Biochemist: Our target is the rubrerythrin diiron-binding domain-containing protein from Thermotogales, and the binder is an 81-residue minibinder. Here are both chains.

Target sequence: MEKVIGILRFALMREIEGREFYKEKAKKVSSKEIKALLEGLAYMEEDHVKFIENLMKKVENNVEVTLDDAQQAIVRTDFFEGREKSEMVNGSLDQMANDLAILRMAYLIEEDFEKFYKESAEKVPDPEMKKILNLLGTWENSHKKALEEAYEEAKRNYWSQQGFEPLF

Starting design: MKKKKKEELIEELKEEYKELKKKAWKQFKKDREEAYEEYEKNGPEAGMKLYKKKIKKNIDILGKLELEAPRKAQKILFADN

The two are predicted to dock like this:
């Protein structure tokens, strides 16, 4: 099996699973801010799916892939940069704890995506494909950081509502 | 419950869940490597099948630990109140 196509097919299937995880969990979180974050991640994973499908077509047809096309077609940095800080979350303590758990699960998914793309970039010989895979890894790192920030904010809200600084 | 006992129980809880999370994270890394090896050996469909089975379970375990720790700490902190 051609190594690049195998990497892209495995990545595609994982992106689809990540998208579905975000869509399902967005229905289960209590915070509107966290819901919007998960929905945004689902949309960005859909963009990744479309981009990877196009890359696979280009590779299968021996069409040159370039980093410039990836940077112009897929980067959506303003979504995370423009996220407004929400006021206090008013869910029950159980709902808020559930939100914390979901954010941490999402964090693990994004950490895994980042690791996979960066390690896969080391395994491919083509310099342009290596750059593209590293760029994908950087995008997943930005998702991971956004989820970590949301997790820390939600944790502070959970504990401060009870009169404590975070214990964990 | 006395304040010193609550503090002792909280510290025991922190250490317990630190170790549980560490073990769960170690298992996640191990299972992830197994799924990557399966993908490399038998193709992306075989790798994805193993990934979905093992990684979903591992993520659920880590999520459960994240949910349980604060709930147990809350029970300790508000005991006898």
């Amino acid at each position: 099996m051609e190594k690049v196509i195998g990497i892209l097919r495995f990545a595609l299937m994982r992106e689809i699973e990540g998208r579905e995880f975000y869509k399902e969990k967005a229905k289960k979180v209590s915070s509107k801010e966290i819901k919007a974050l998960l929905e945004g991640l689902a949309y960005m994973e859909e963009d990744h799916v479309k981009f990877i499908e196009n890359l696979m077509k280009k590779v299968e047809n021996n069409v040159e892939v370039t980093l410039d096309d990836a940077q112009q077609a897929i980067v959506r940095t303003d979504f995370f940069e423009g996220r407004e800080k929400s006021e206090m979350v008013n869910g029950s303590l159980d709902q808020m704890a559930n939100d914390l758990a979901i954010l941490r699960m999402a964090y693990l998914i994004e950490e895994d995506f980042e690791k996979f793309y960066k390690e896969s970039a080391e395994k491919v010989p083509d310099p342009e494909m290596k750059k593209i895979l590293n760029l994908l890894g950087t995008w997943e790192n930005s998702h991971k950081k956004a989820l970590e920030e949301a997790y820390e904010e939600a944790k502070r809200n959970y504990w401060s509502q009870q009169g404590f600084e975070p214990l964990f | 419950m006395k304040k010193k006992k609550k503090e002792e129980l909280i510290e025991e809880l922190k250490e317990e869940y630190k170790e549980l999370k560490k073990k769960a994270w170690k298992q996640f890394k191990k299972d992830r490597e197994e799924a990557y090896e399966e993908y490399e050996k038998n193709g992306p469909e075989a790798g994805m099948k193993l990934y979905k089975k093992k990684i979903k379970k591992n993520i659920d375990i880590l999520g459960k630990l994240e949910l349980e720790a604060p709930r147990k700490a809350q029970k300790i902190l508000f005991a006898d109140n």

How does the starting design sit?

Structural biologist: Two binder helices lie along the target's helices. At one end, the binder's Leu13, Ala69 and Ala73 meet the target's Phe168. In the middle, Trp25, Ile59 and Leu62 cover the target's Leu108. At the other end, Tyr39, Pro44 and Met48 surround the target's Phe10. Charged pairs frame this: binder Arg32 with target Glu111 and Asp112, Glu40 with Lys123, Glu45 with Arg9. Nothing here is measured at the bench: the structures are modelled, and each effect is judged by how a structure prediction model rates the interface. A variant replaces the working design only if it is predicted to be better; otherwise its substitutions are dropped.

Biochemist: Take methionine 48 to serine, leucine 77 to tyrosine and phenylalanine 78 to glutamate, all on helix 2. Met48 covers the target's Phe10, Met13, Arg14 and Glu17; Leu77 touches Phe164, and Phe78 only grazes Gln162 and Phe164. What happens?

Structural biologist: Predicted affinity falls sharply, so the working design stays. Ser48 keeps only the target's Met13, Tyr77 still reaches Phe164, and Glu78 has no steady contact. A likely factor is that small, polar serine cannot replace methionine's hydrophobic cover.

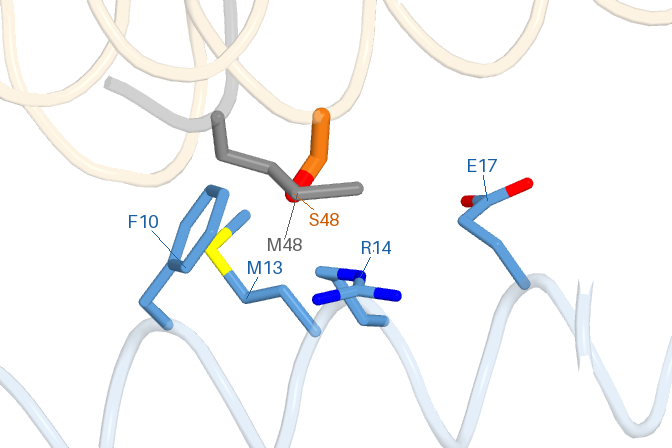
Methionine 48 to serine, with the old side chain in gray, the new one in orange and the target's Phe10, Met13, Arg14 and Glu17 in blue. These views use one predicted model apiece and draw its polar contacts as dashes; only those that persist from model to model count as bonds in the text.

Biochemist: Next, tyrosine 39 to isoleucine, proline 44 to tyrosine and leucine 77 to tyrosine. Tyr39, late in helix 1, lies on the target's Gly6, Ile7 and Phe10 and hydrogen-bonds to Ile7's backbone. Pro44 opens helix 2 against Arg9 and Phe10.

Structural biologist: This variant is expected to hurt badly, and it is set aside. Ile39 keeps only the target's Phe10, Tyr44 only Arg9, and binder Glu45 loses its salt bridge with Arg9. Isoleucine has no polar group to restore the lost hydrogen bond, which may be part of the cost.

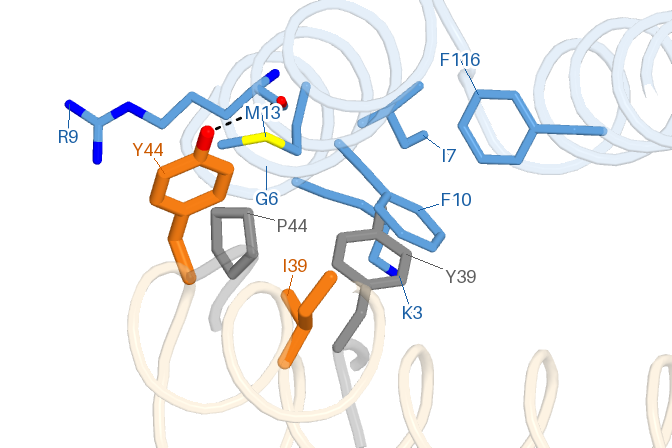
Proline 44 to tyrosine and tyrosine 39 to isoleucine, beside the target's Lys3, Gly6, Ile7, Arg9, Phe10, Met13 and Phe116.

Biochemist: Now leucine 13 to isoleucine, glutamate 45 to tryptophan and tyrosine 51 to threonine. Leu13 meets the target's Phe168, Glu45 pairs with Arg9 and touches Met13, and Tyr51 contacts Arg14 and Asp112, with a hydrogen bond to Asp112.

Structural biologist: A large predicted loss; the working design is unchanged. The model does not settle on a placement for this variant, so there are no new contacts to read and no basis for blaming one substitution.

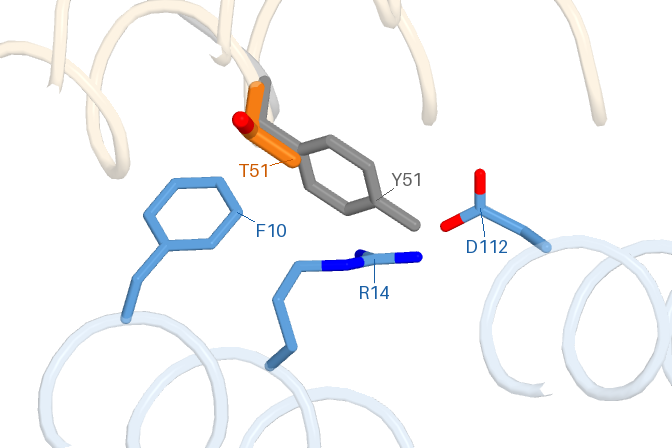
Tyrosine 51 to threonine, with the target's Phe10, Arg14 and Asp112.

Biochemist: What about tyrosine 36 to arginine, alanine 69 to valine and phenylalanine 78 to leucine? Tyr36, on helix 1, touches the target's Phe10 and Phe116 and hydrogen-bonds to Arg14 and Asp112. Ala69 rests on Phe168.

Structural biologist: Predicted affinity drops a long way, and the variant is rejected. Arg36 keeps Phe116 but now sits near the target's Lys123, while Val69 stays on Phe168. Repulsion between like charges at 36 is a plausible contributor.

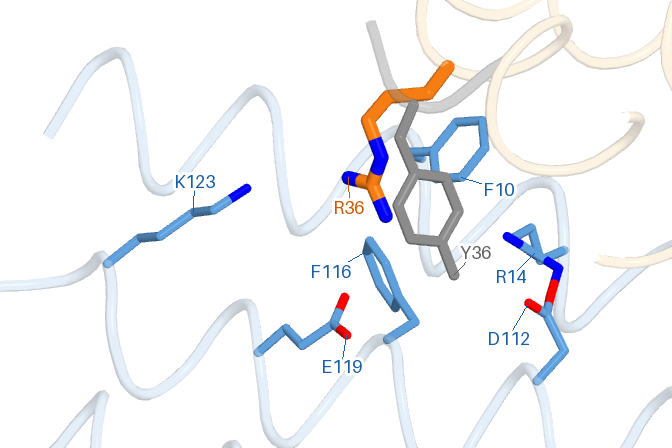
Tyrosine 36 to arginine, near the target's Phe10, Arg14, Asp112, Phe116, Glu119 and Lys123.

Biochemist: Then alanine 35 to serine, leucine 67 to isoleucine and alanine 69 to leucine. Ala35 has no steady target contact, Leu67 lies against the target's Ala97 and Asn98, and Ala69 again faces Phe168.

Structural biologist: Predicted affinity hardly moves, so the working design is kept. Ile67 trades the target's Ala97 for Ala101, and Leu69 stays on Phe168. These are mostly swaps of one hydrophobic side chain for another, which fits the flat result.

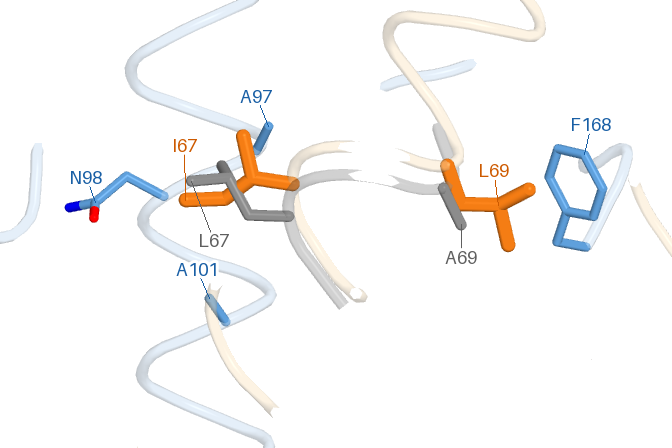
Leucine 67 to isoleucine and alanine 69 to leucine, beside the target's Ala97, Asn98, Ala101 and Phe168.

Biochemist: Consider glutamate 45 to methionine, leucine 62 to aspartate and alanine 69 to lysine. Glu45 has its salt bridge with the target's Arg9, Leu62 sits mid-helix on Leu108, and Ala69 is on Phe168.

Structural biologist: The combination is expected to hurt severely, and nothing is carried forward. Met45 keeps only the target's Met13. Asp62 gains a salt bridge with Arg104, and Lys69 a hydrogen bond to Phe168's backbone. Those gains evidently do not compensate; a charge set against the target's hydrophobic Leu108 may be one reason.

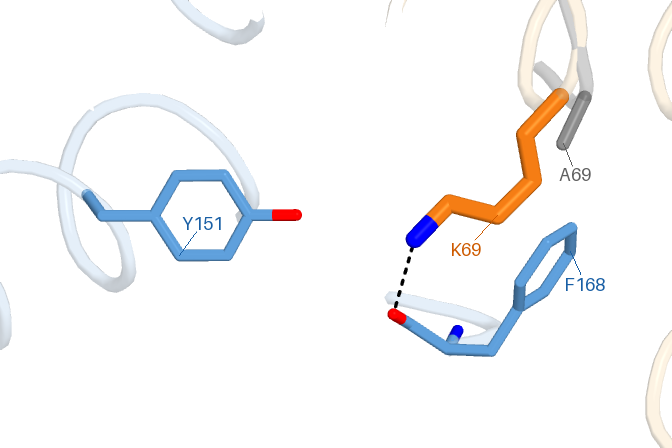
Alanine 69 to lysine, with the target's Tyr151 and Phe168.

Biochemist: Try tyrosine 36 to tryptophan, glutamate 40 to aspartate and methionine 48 to tyrosine. The old residues contact the target's Phe10 and Phe116, pair with Lys123, and cover Phe10 through Glu17, respectively.

Structural biologist: Predicted affinity falls, though less steeply than in most variants so far, and the working design holds. Trp36 reaches the target's Ile7, Phe116, Glu119, Ser120 and Lys123, and Tyr48 hydrogen-bonds to Met13's backbone. Shorter Asp40 all but loses Lys123, perhaps a factor, but the added contacts leave the fall largely unexplained.

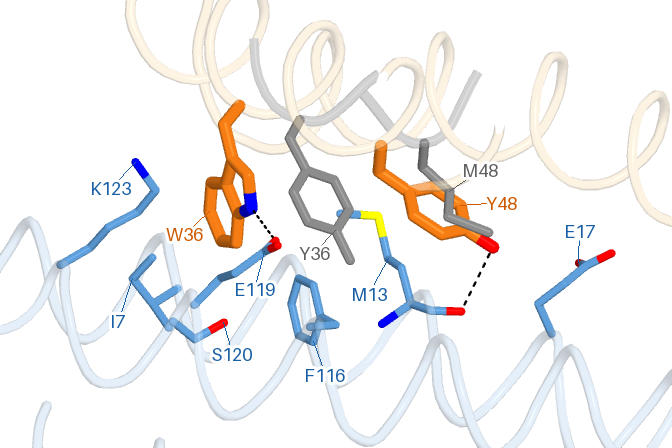
Tyrosine 36 to tryptophan and methionine 48 to tyrosine, with the target's Ile7, Met13, Glu17, Phe116, Glu119, Ser120 and Lys123.

Biochemist: Leucine 13 to tyrosine, arginine 32 to phenylalanine and alanine 69 to leucine come together next. Arg32, on helix 1, forms salt bridges with the target's Glu111 and Asp112; Leu13 and Ala69 both meet Phe168.

Structural biologist: A steep predicted decline, so the variant is dropped. Tyr13 loses steady contact with the target, Phe32 keeps only Asp112, and Leu69 remains on Phe168. An uncharged ring cannot pair with two acids, which probably matters here.

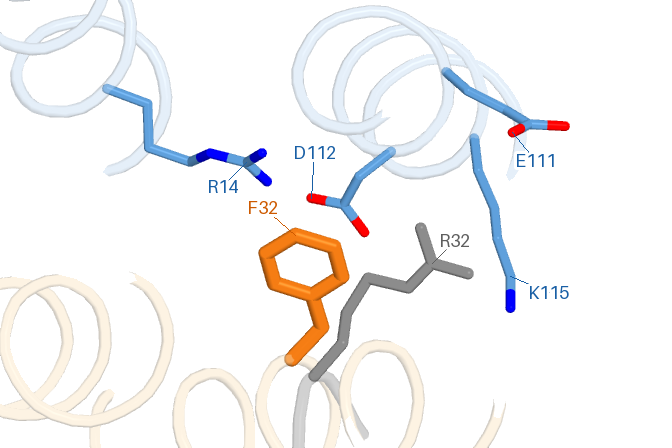
Arginine 32 to phenylalanine, facing the target's Arg14, Glu111, Asp112 and Lys115.

Biochemist: And arginine 32 to methionine, lysine 52 to glutamine and alanine 69 to proline? Lys52, on helix 2, has a salt bridge with the target's Glu17.

Structural biologist: This one is expected to hurt, by a moderate margin, and the working design remains. Met32 touches only the target's Asp112, Gln52 just brushes Glu17, and Pro69 still meets Phe168. Two positive charges facing target acids are gone, a reasonable suspect.

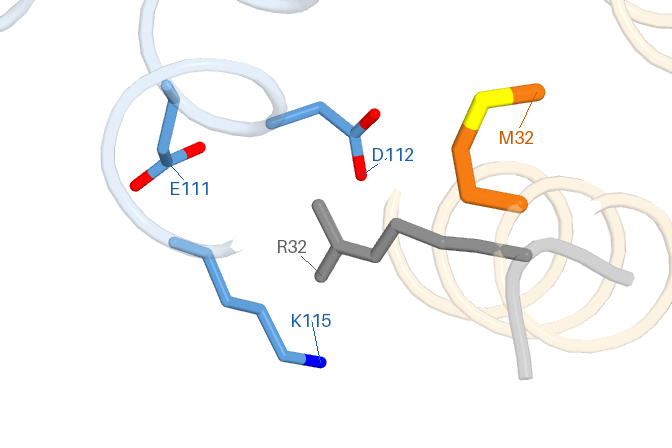
Arginine 32 to methionine, beside the target's Glu111, Asp112 and Lys115.

Biochemist: Now tyrosine 36 to glutamate, glutamate 45 to aspartate and tyrosine 51 to glutamine. The originals hold the target's Phe10 and Phe116, Arg9 and Met13, and Arg14 and Asp112.

Structural biologist: Predicted affinity falls heavily; no change is kept. Glu36 only skims the two phenylalanines, Asp45 has no steady contact, and Gln51 touches the target's Phe10 and Arg14. A negative charge suits the aromatic surface around 36 poorly, which may contribute.

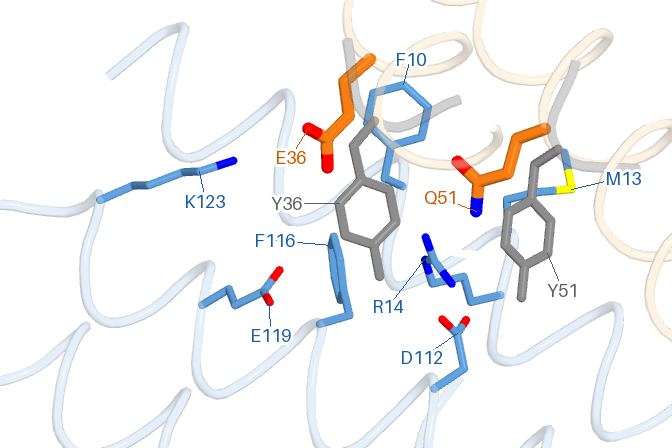
Tyrosine 36 to glutamate and tyrosine 51 to glutamine, with the target's Phe10, Met13, Arg14, Asp112, Phe116, Glu119 and Lys123.

Biochemist: Next are leucine 62 to methionine, glutamate 66 to aspartate and alanine 73 to lysine. Leu62 covers the target's Leu108, Glu66 contacts Ala101, Arg104 and Tyr151 with a hydrogen bond to Tyr151, and Ala73 touches Trp159 and Phe168.

Structural biologist: The predicted loss is large, and the working design stands. Again the modelled placement is too uncertain to give contacts, so the cause stays open.

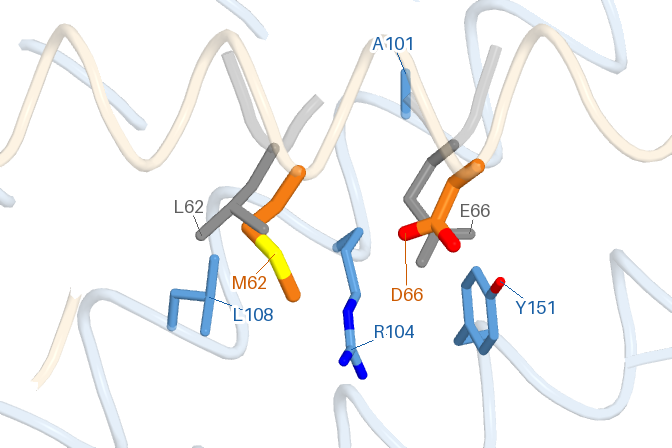
Glutamate 66 to aspartate and leucine 62 to methionine, near the target's Ala101, Arg104, Leu108 and Tyr151.

Biochemist: How about tyrosine 36 to methionine, tyrosine 39 to valine and lysine 52 to histidine? Both tyrosines lie around the target's Phe10, and Lys52 pairs with Glu17.

Structural biologist: It is expected to hurt a great deal and goes no further. Met36 keeps the target's Phe116, Val39 keeps Phe10, and His52 hydrogen-bonds to Glu17. Losing both tyrosines' hydrogen bonds to the target could explain part of it.

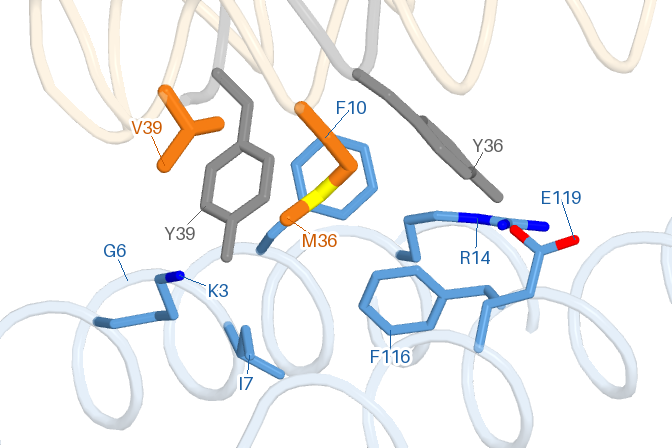
Tyrosine 36 to methionine and tyrosine 39 to valine, with the target's Lys3, Gly6, Ile7, Phe10, Arg14, Phe116 and Glu119.

Biochemist: Then tyrosine 36 to proline, isoleucine 59 to glutamate and alanine 69 to lysine. Ile59, on helix 2, fits against the target's Met105 and Leu108.

Structural biologist: Predicted affinity plunges, and the working design is retained. No trustworthy placement emerges, so contacts cannot be compared. Proline tends to disrupt a helix, and that may be part of the problem.

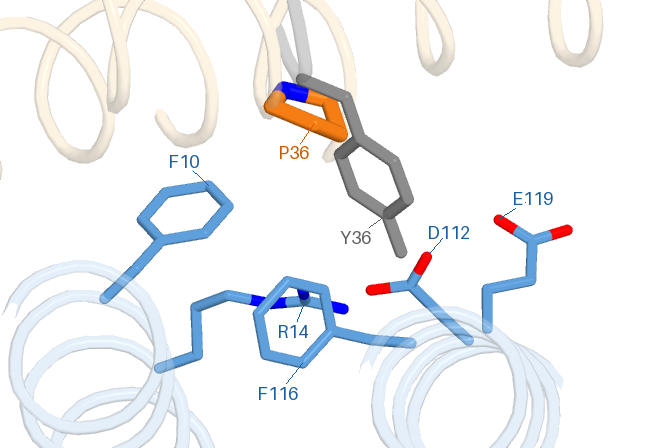
Tyrosine 36 to proline, with the variant laid onto the earlier design's pose beside the target's Phe10, Arg14, Asp112, Phe116 and Glu119.

Biochemist: Tyrosine 36 to asparagine, isoleucine 59 to phenylalanine and glutamine 74 to lysine: Gln74, late in helix 2, touches the target's Leu93.

Structural biologist: Another large predicted drop, with nothing adopted. Phe59 adds the target's Ile109 to Met105 and Leu108, and Lys74 stays on Leu93. Asn36, however, only grazes Phe10; a small polar group is a weak stand-in for an aromatic ring, a likely contributor.

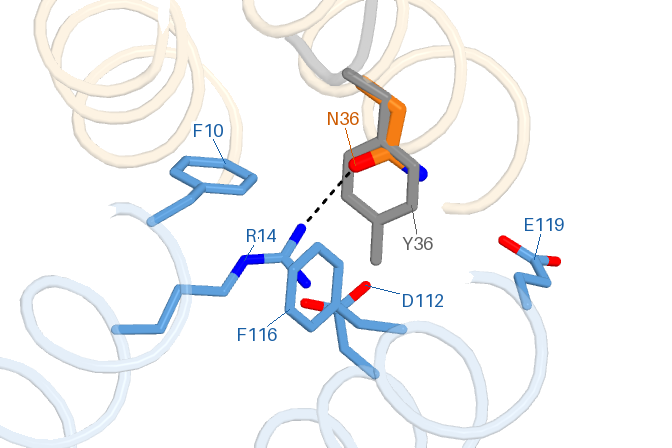
Tyrosine 36 to asparagine, near the target's Phe10, Arg14, Asp112, Phe116 and Glu119.

Biochemist: Now leucine 20 to glutamate, tyrosine 51 to phenylalanine and proline 70 to leucine. Leu20 has no steady target contact, Tyr51 has Arg14 and Asp112, and Pro70 meets Tyr158 and Trp159.

Structural biologist: Predicted affinity rises, and all three substitutions enter the working design. Leu70 spans the target's Ala97, Leu100, Tyr158, Trp159 and Phe168, and its backbone hydrogen-bonds to Tyr158. Phe51 keeps Arg14 but gives up Asp112; Glu20 still makes no steady contact. The wider hydrophobic contact at 70 is a plausible source of the gain, though the three are not separated.

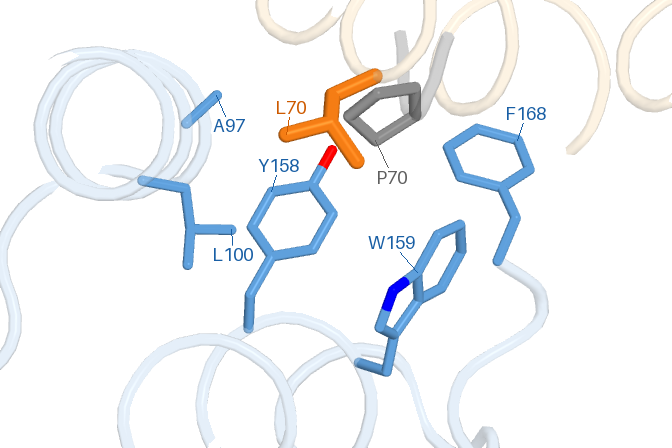
Proline 70 to leucine, among the target's Ala97, Leu100, Tyr158, Trp159 and Phe168.

Biochemist: From that new working design, take phenylalanine 51 to leucine, alanine 73 to glutamate and glutamine 74 to phenylalanine. They touch the target's Arg14, Phe168 and Leu93, in that order.

Structural biologist: The variant is expected to hurt strongly, so the working design is unaltered. Its placement is not reliably modelled, and the contacts offer no explanation.

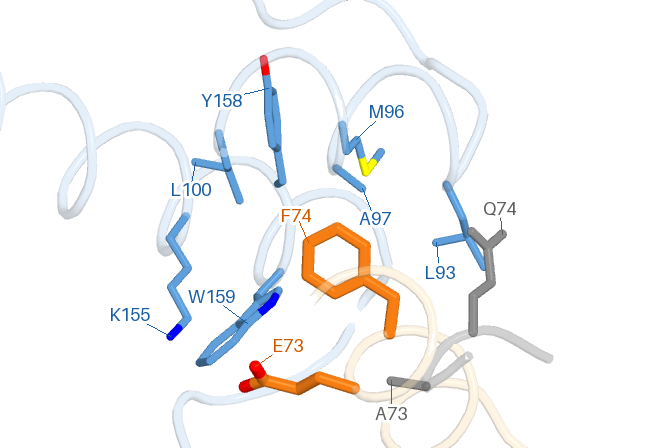
Glutamine 74 to phenylalanine and alanine 73 to glutamate, with the target's Leu93, Met96, Ala97, Leu100, Lys155, Tyr158 and Trp159.

Biochemist: Next, alanine 35 to valine, tyrosine 36 to phenylalanine and leucine 77 to isoleucine. Ala35 has no steady contact, Tyr36 touches the target's Phe10 and Phe116 and hydrogen-bonds to Asp112, and Leu77 meets Phe164 and Leu167.

Structural biologist: Predicted affinity rises again, and the trio is adopted. Phe36 lies against the target's Phe116, Glu119 and Lys123 without the hydrogen bond to Asp112. Val35 lightly meets Phe10, and Ile77 keeps Phe164. Phenylalanine retains the aromatic ring, which may be what counts at 36, but the credit is shared.

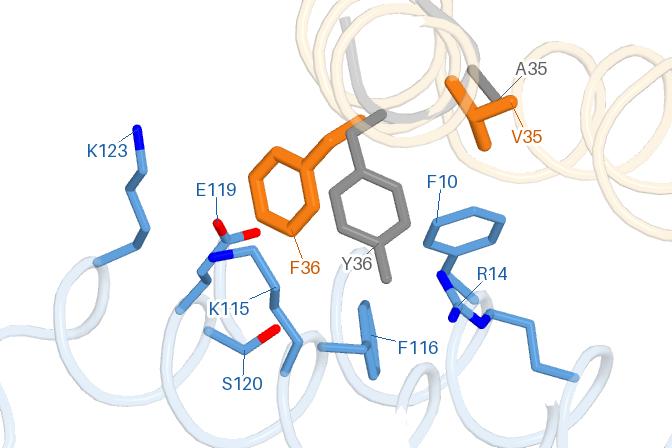
Tyrosine 36 to phenylalanine and alanine 35 to valine, near the target's Phe10, Arg14, Lys115, Phe116, Glu119, Ser120 and Lys123.

Biochemist: So which design ends up on top?

Structural biologist: This last variant, with six substitutions in all. Its predicted affinity is far above that of the starting design, though whether it really binds is unknown.

Final design: MKKKKKEELIEELKEEYKEEKKKAWKQFKKDREEVFEEYEKNGPEAGMKLFKKKIKKNIDILGKLELEALRKAQKIIFADN

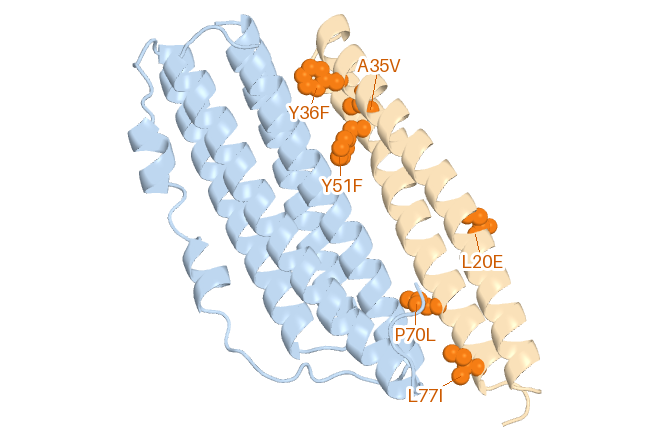
The whole final complex, with the target in pale blue, the binder in pale orange and the side chains that differ from the start as orange spheres.

Biochemist: What, then, does this target want from a binder?

Structural biologist: The predictions favor a hydrophobic stripe with charges matched around it. Near the target's Phe116, position 36 favors phenylalanine; arginine, glutamate, asparagine, methionine, proline and tryptophan all appear in weaker variants. Position 51 also favors phenylalanine, while 39 and 48 are best left as tyrosine and methionine around the target's Phe10. Along helix 2, hydrophobic side chains suit 59, 62 and 70, with leucine at 70 reaching furthest. Position 69 tolerates alanine or leucine against Phe168, and 77 takes leucine or isoleucine.

For charge, keep Arg32 facing the target's Glu111 and Asp112, Glu40 facing Lys123, and Glu45 facing Arg9. Avoid charges at 59, 62, 69 and 73, and proline at 36. Because substitutions were always grouped, these are leanings for each position, not isolated effects. Nor does counting contacts suffice: tryptophan 36 gains several in a variant predicted to be worse, while phenylalanine 36 and 51 each lose a hydrogen bond in variants predicted to be better.